# A nanobody against a Streptomyces S1 motif protein

A phenylalanine on a loop of the target, an S1 motif domain-containing protein from Streptomyces, sits among hydrophobic side chains of the starting binder, a 122-residue nanobody. All structures and binding effects here are computed estimates that only experiments could confirm.

Target sequence: MVNYEWDAVKQEFPFGAEVAGAVERVASFGIFISIEGVRRYGALADVAGMHKRDDDDSVLIWPEVGESITGVVVGHSEHNQQLKLHLT

Starting binder: QVQLQESGGGLVQAGGSLRLSCAASGRTSSIDIMGWFRQAPGKEREFVAAVIWSGGSTYNADSVKGRFTISRDNAKNTVSLQMNSLKPEDTAVYYCAAVRFGYKFGSFDEYWGQGTQVTVSS

The predicted pose of the binder on its target:
């Protein structure tokens, strides 16, 4: 059975799409990001996506809950219906 | 349902080396990321290093890049942190941690060890 709401989210946020959102929760090795207008779905940036985008992994970004962030979609996680982000 | 046990902490002079190990037991097949945080007295807990379980990619905090190396040991469910060129500012309690990202948005399970003291004297 296809979840049309998740399919619509994937169509709106394809790989490479720029996303703006707010930090909803901070886990030990990743952050969950709420995206305005995407009520039941959101995004995850794990440590792989939390570094600066200059091909150097030397700086990880550790934002606070409520902080505004931007990122790029690097994946669609089907098993938990979440976008995967690389922060920018 | 995951238990983490650190070992390898201790007292060492500046410029020395230590190797920390963390063994995971329990329902470890669902761990997504495992690694290390540290907390010095009067400071917030800070990220040190992590390995993404799928694929084995590793990440280090800027302050330890080039000096610390996280690896998975051949004895599965174990990560190690090789700490070289230690400095007094590396003095902290080092905590092993693991995370499993849950099915629903914003849900996750975190597991923490009890911590192991590393003291670097000048």
């Amino acid at each position: 059975m296809v979840n049309y709401e998740w399919d619509a989210v994937k169509q709106e946020f394809p790989f490479g799409a720029e996303v703006a959102g707010a930090v909803e929760r901070v886990a030990s090795f990743g952050i969950f990001i709420s995206i305005e207008g995407v009520r039941r779905y959101g995004a995850l940036a794990d440590v792989a996506g939390m570094h600066k985008r200059d091909d150097d992994d030397s700086v990880l970004i550790w934002p606070e809950v409520g902080e505004s962030i931007t990122g790029v979609v690097v994946g669609h996680s089907e098993h938990n219906q979440q976008l995967k982000l690389h922060l920018t | 349902q995951v238990q983490l046990q650190e070992s390898g902490g201790g007292l060492v002079q500046a410029g020395g080396s230590l190797r920390l190990s963390c063994a995971a037991s329990g329902r470890t097949s669902s761990i997504d990321i495992m690694g290390w945080f540290r907390q010095a007295p009067g400071k917030e807990r800070e990220f040190v290093a992590a390995v993404i379980w799928s694929g084995g990619s590793t990440y280090n905090a800027d302050s330890v890049k080039g000096r610390f190396t996280i690896s998975r040991d051949n004895a599965k469910n174990t990560v190690s942190l090789q700490m070289n060129s230690l400095k007094p500012e590396d003095t902290a309690v080092y905590y092993c941690a693991a995370v499993r990202f849950g099915y629903k948005f914003g849900s996750f399970d975190e597991y923490w060890g009890q911590g192991t003291q590393v003291t670097v004297s000048s």

Numbering is sequential along each chain, with no antibody scheme applied. The phenylalanine is target F29, surrounded by binder I33, F37, F47, A50, A97 and V99. The binder's CDR2 lies over target V47 and A48, and its CDR3 reaches from target S28 past F32 to N80. Each round modifies the working design, the best one so far.

## Around the target's S28–F29 loop

Round 1. Bearing E110→F, the binder is predicted to bind far less strongly. Binder E110, in CDR3, hydrogen bonds to both the side chain and backbone of target S28. A phenyl ring can do neither, which may be why the variant finds no reliable placement on the target.

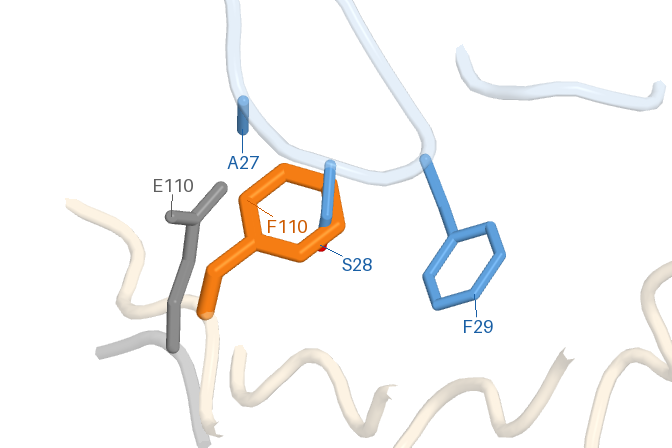
E110→F near target S28 and F29, overlaid on the earlier pose, with the old side chain gray, the new one orange and target residues blue. Each close-up shows one of several predicted models, with close polar atoms joined by dashes; the text follows the consensus of the predictions, so the two can differ.

Round 2. The predicted binding outlook for G35→R + I52→T is strongly negative. Binder G35 in CDR1 grazes target F29, and I52 in CDR2 rests against target V47. Arginine may crowd the space around F29, and threonine offers less hydrophobic surface, but with no dependable pose neither explanation can be checked.

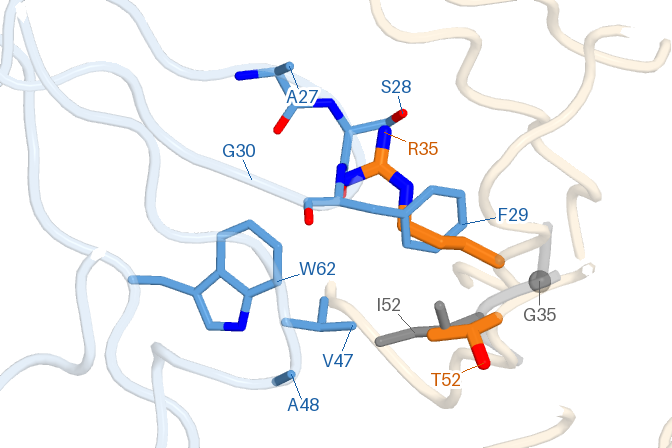
G35→R + I52→T overlaid on the earlier pose, near target F29, V47 and W62.

## CDR3 along target F32 and N80

Round 3. With F105→Y + S107→D in place, the binder outperforms the working design in prediction, and both substitutions are kept. Binder F105 lies against target F32, I33 and G42, whereas Y105 makes a backbone-to-backbone hydrogen bond with target N80. Binder S107 skims F32, and D107 also brushes target R25, a complementary charge. Binder Y59 gains target K52, S58 and L60, while F101 loses F32 and F108 loses R25. The pose seems to readjust, and neither substitution can claim the gain alone.

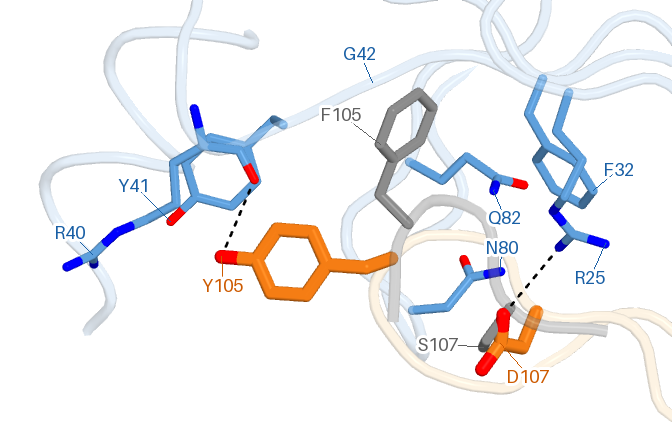
F105→Y + S107→D with target R25, F32, Y41 and N80.

Round 4. Computed for A98→D + K104→N: much weaker binding. Binder A98 just reaches target F29, but D98 has no consistent partner. Position 104 only skims target N80, before and after. Binder N60 also loses a backbone hydrogen bond with target L60. A carboxylate near the hydrophobic center could be costly, though the pair leaves that unproven.

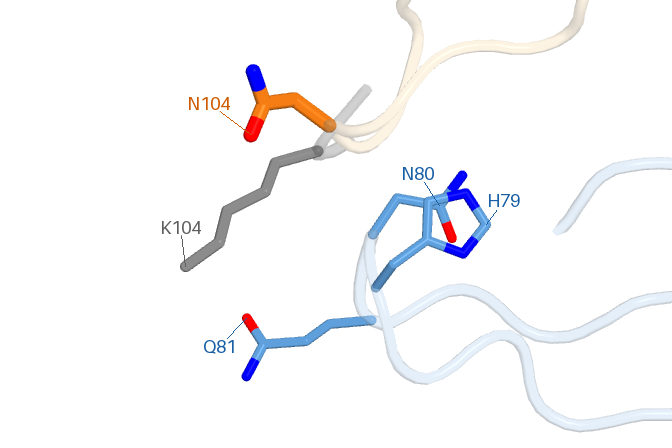
K104→N beside target H79, N80 and Q81.

Round 5. Seemingly, the K104→Y + Y105→F variant's predicted affinity is lower than the working design's. Binder Y104 grazes target N80 much as lysine does. F105 gives up the backbone bond to N80 and finds no stable contact. Binder F101 recovers target F32 and F108 recovers R25, apparently without compensating. Y105 stays.

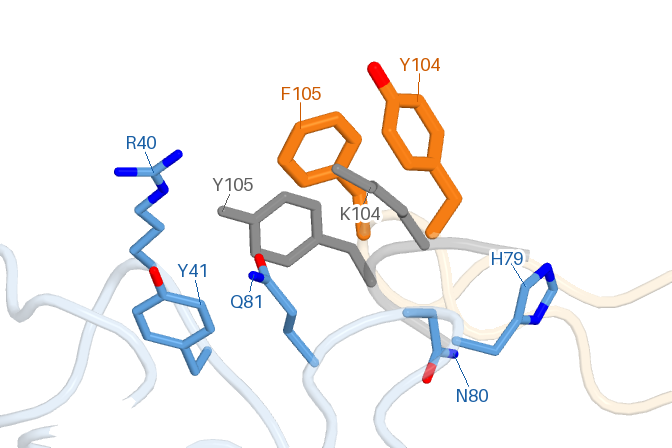
K104→Y + Y105→F with target R40, Y41, N80 and Q81.

Round 6. Bearing G106→F + F108→W, the binder is expected to bind far less strongly. Binder G106 lightly contacts target R25, F32 and Q82, whereas F106 presses against E24, F32 and G42. W108 keeps the phenylalanine's contacts with target A27 and F32 and adds F29, G30 and L44. However, binder Y59 loses target K52, S58 and L60, suggesting that bulk in CDR3 shifts the nanobody at the expense of CDR2.

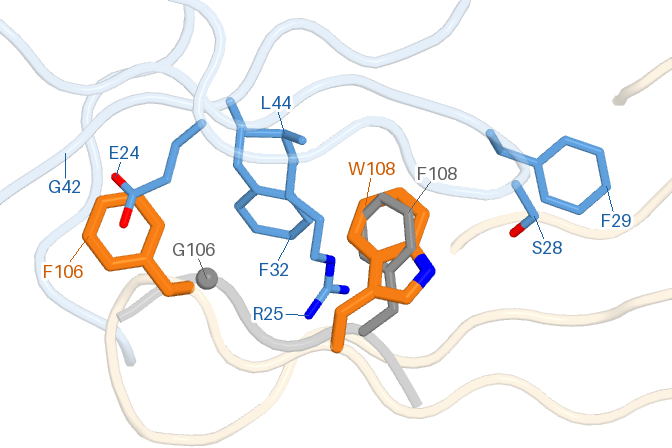
G106→F + F108→W with target E24, F29, F32 and L44.

Round 7. The modelled outlook for R100→N + K104→R is positive, and the pair joins the working design. Binder position 100 has no lasting target contact in either form. Where K104 only grazes target N80, R104 lies against N80 and Q81 and hydrogen bonds to Q81, a good use of a long side chain rich in donors. Binder F101 also gains target A27, F29 and G30. Arginine is the more visible contributor, but this round does not isolate it.

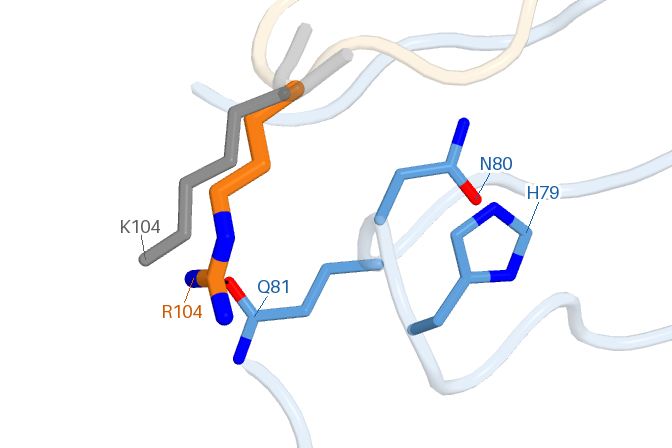
K104→R beside target H79, N80 and Q81.

## The base of CDR3

Round 8. With A98→P + E110→R in place, the binder is predicted to fall far short of the working design. No trustworthy pose emerges. Proline could distort the binder's strand where A98 approaches target F29, while arginine removes the carboxylate that accepts hydrogen bonds from target S28. Either might suffice.

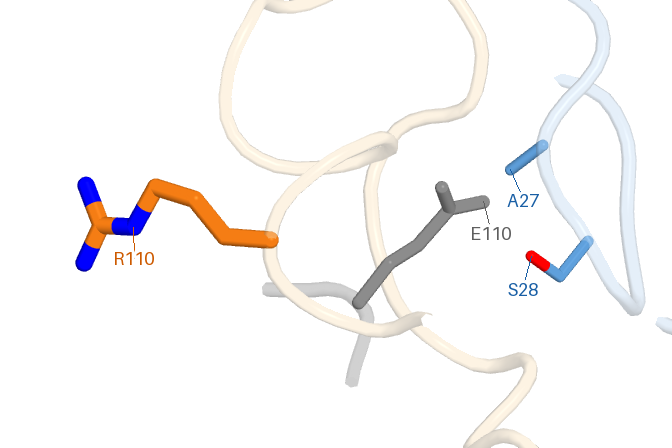
E110→R overlaid on the earlier pose, beside target A27 and S28.

Round 9. Computed for A97→V: weaker binding. Both alanine and valine at this binder position touch target F29, so the larger side chain gains no new partner, and binder R104 loses its close contact with target N80. The fit around F29 may be too snug for a branched residue.

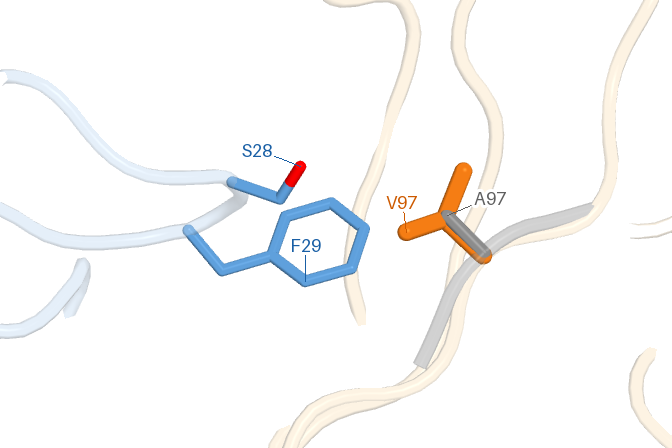
A97→V beside target S28 and F29.

## The middle of CDR3 and the CDR1 and CDR2 flank

Round 10. For R104→Y, the predicted affinity appears lower than the working design's. Binder R104 contacts target N80 and hydrogen bonds to Q81, but tyrosine merely brushes H79 and N80. Binder F101 also loses its backbone hydrogen bond to target Q82. This single substitution suggests that flexible arginine suits the polar loop better than a rigid ring.

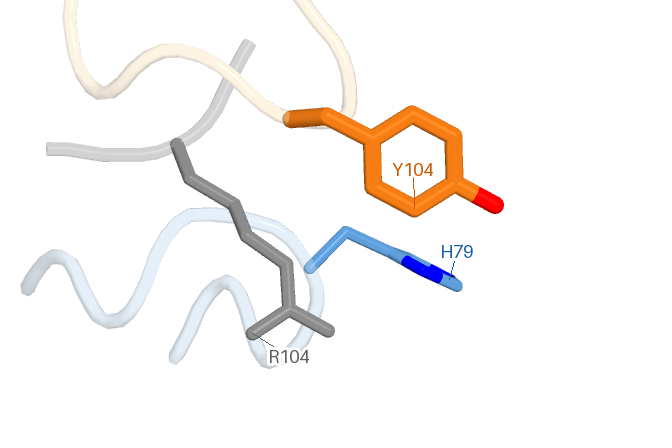
R104→Y near target H79, with the old binder overlaid on the new pose.

Round 11. Bearing G35→S + F101→I, the binder binds far less strongly in the model. Binder F101 spans target A27, F29, G30, F32, L44 and D46, and its backbone bonds to N80 and Q82. Isoleucine retains only F29. Binder position 35 trades a slight touch on F29 for one on S28. Binder F108 gains F29, but F37 loses it, and I33 loses D46 and V47. Losing the ring is a plausible cause, although serine may contribute.

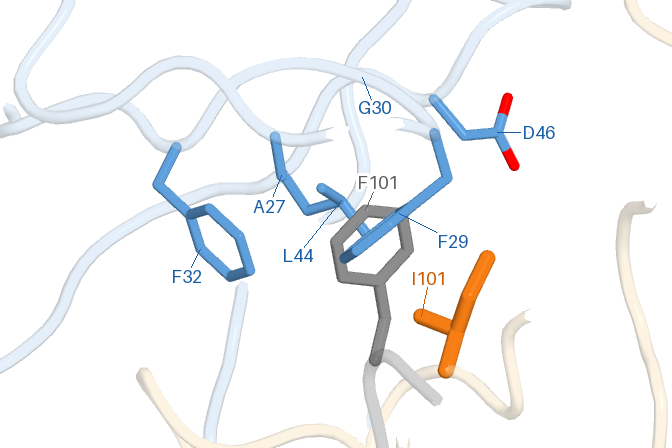
F101→I among target A27, F29, F32, L44 and D46.

Round 12. The computed outlook for Y59→F + E110→R is strongly negative. Binder Y59 in CDR2 covers target V47, A48, K52, S58 and L60, and phenylalanine removes only its hydroxyl. The variant cannot be placed with confidence, as with every replacement of the carboxylate at 110 so far, which makes lost bonding to target S28 the likelier cause.

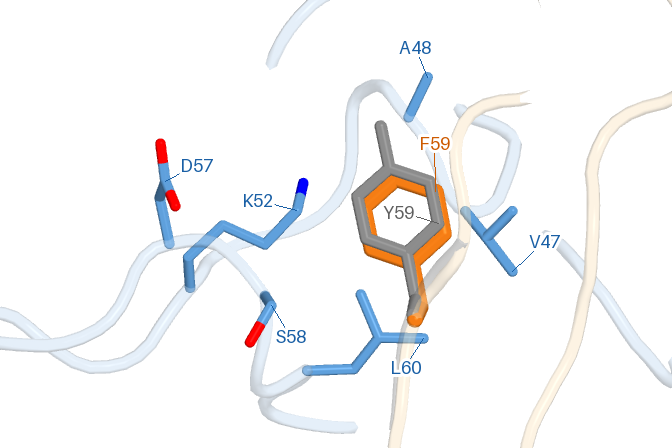
Y59→F overlaid on the earlier pose, near target V47, K52 and L60.

Round 13. With Y103→L in place, the binder is predicted to underperform the working design. Binder position 103 keeps its backbone hydrogen bond to target N80. Nearby, binder G102 gains a backbone bond to target H79, and Y105 reaches E24 and F32. However, F101 loses its bond to Q82 and R104 slips from N80. Tyrosine may help indirectly by shaping CDR3.

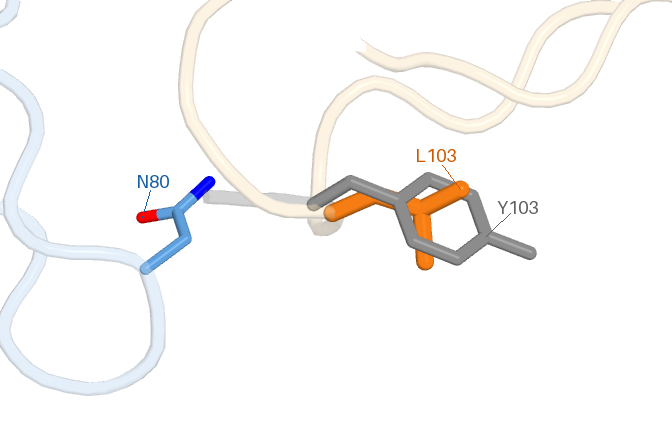
Y103→L beside target N80.

Round 14. Computed for I33→L: much weaker binding. Binder I33 in CDR1 contacts target F29, D46 and V47, and leucine misses D46. Binder N60 loses its backbone bond to target L60, K65 loses V59, and F101 loses A27, despite new contacts from Y103 and Y105. The side chains are isomers, so the branching pattern probably matters for seating the binder.

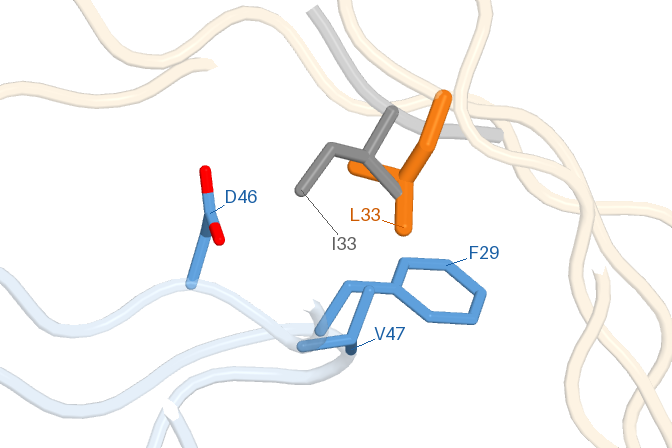
I33→L with target F29, D46 and V47.

## The S28 side and the V47–L60 patch

Round 15. The E110→D variant's predicted affinity appears higher than the working design's, and it is carried forward. Binder D110 keeps the glutamate's hydrogen bonds to the side chain and backbone of target S28. The unchanged contacts do not explain the gain, though a shorter side chain may pay less to hold its carboxylate still.

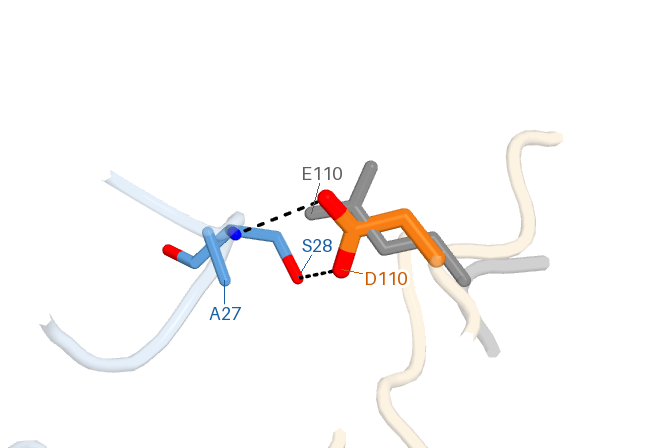
E110→D beside target A27 and S28.

Round 16. Bearing Y59→F + F101→L, the binder is expected to bind far less strongly. Binder F59 preserves all the tyrosine's contacts. L101 keeps only target L44 and D46, losing A27, F29, G30, F32 and the backbone bonds to N80 and Q82. Binder I33 loses D46, R104 its bond to Q81, and Y105 its contact with R40. As in round 11, suspicion falls on the missing ring at 101, though that change is never tested alone.

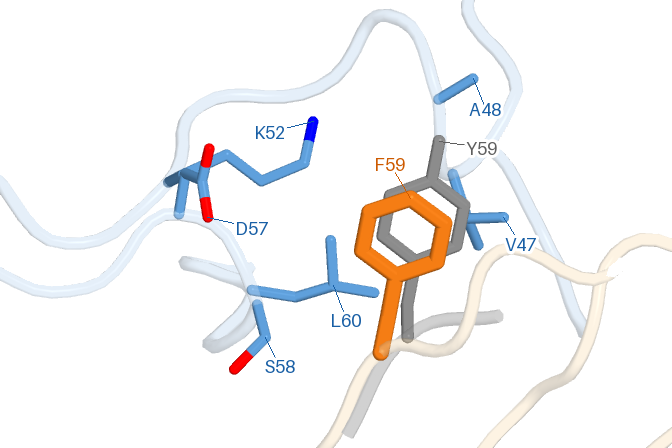
Y59→F with target V47, A48, K52, S58 and L60.

Round 17. The predicted outlook for Y59→W + R104→Y is negative. Binder W59 keeps target V47 and A48 but loses K52, S58 and L60. Y104 lies against target N80 and Q81 and bonds to the backbone of H79, replacing arginine's bond to Q81. Since R104→Y alone is unfavorable in round 10, tryptophan's share is uncertain.

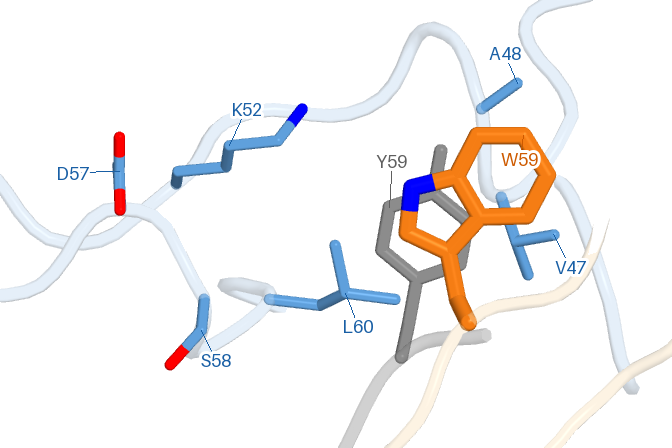
Y59→W with target V47, A48, K52, S58 and L60.

## What the target asks of a binder

The best design comes from round 15. It carries R100→N + K104→R + F105→Y + S107→D + E110→D and is predicted to bind far better than the start, with a confidently modelled interface.

Final binder: QVQLQESGGGLVQAGGSLRLSCAASGRTSSIDIMGWFRQAPGKEREFVAAVIWSGGSTYNADSVKGRFTISRDNAKNTVSLQMNSLKPEDTAVYYCAAVNFGYRYGDFDDYWGQGTQVTVSS

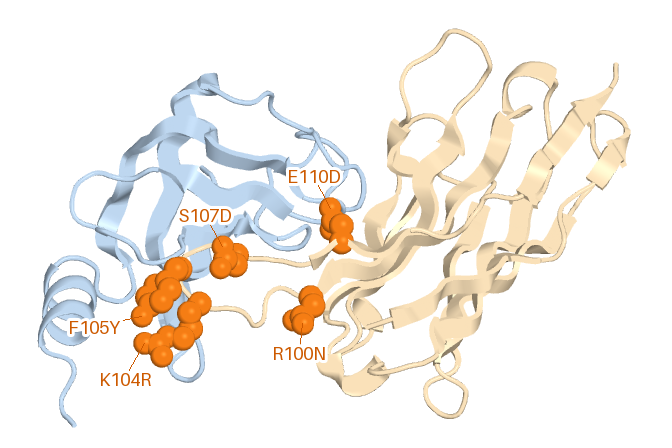
The final complex, with the target pale blue, the binder pale orange and side chains that differ from the start as orange spheres.

The predictions favor a close hydrophobic fit around target F29, with isoleucine at binder 33, alanine at 97 and phenylalanine at 101, supported by F37, F47, A50 and V99. Target S28 prefers a carboxylate at binder 110, aspartate over glutamate. The target's N80–Q82 stretch suits backbone hydrogen bonds from CDR3, with tyrosine at binder 103 and arginine at 104. On the other flank, binder Y59 covers the V47–L60 patch, while the untested framework residues D62 and K65 form salt bridges with target R53 and D56. Binder N100, Y105 and D107 arrive in favorable pairs, so their separate value is unknown.

The predictions argue against removing the acid at binder 110, enlarging 97, or putting leucine at 33 or 103 or tyrosine at 104. On the evidence of paired substitutions, they also discourage an aliphatic residue at 101, replacing G35 or A98, and adding bulk at 106 and 108, where extra local contact comes with losses elsewhere.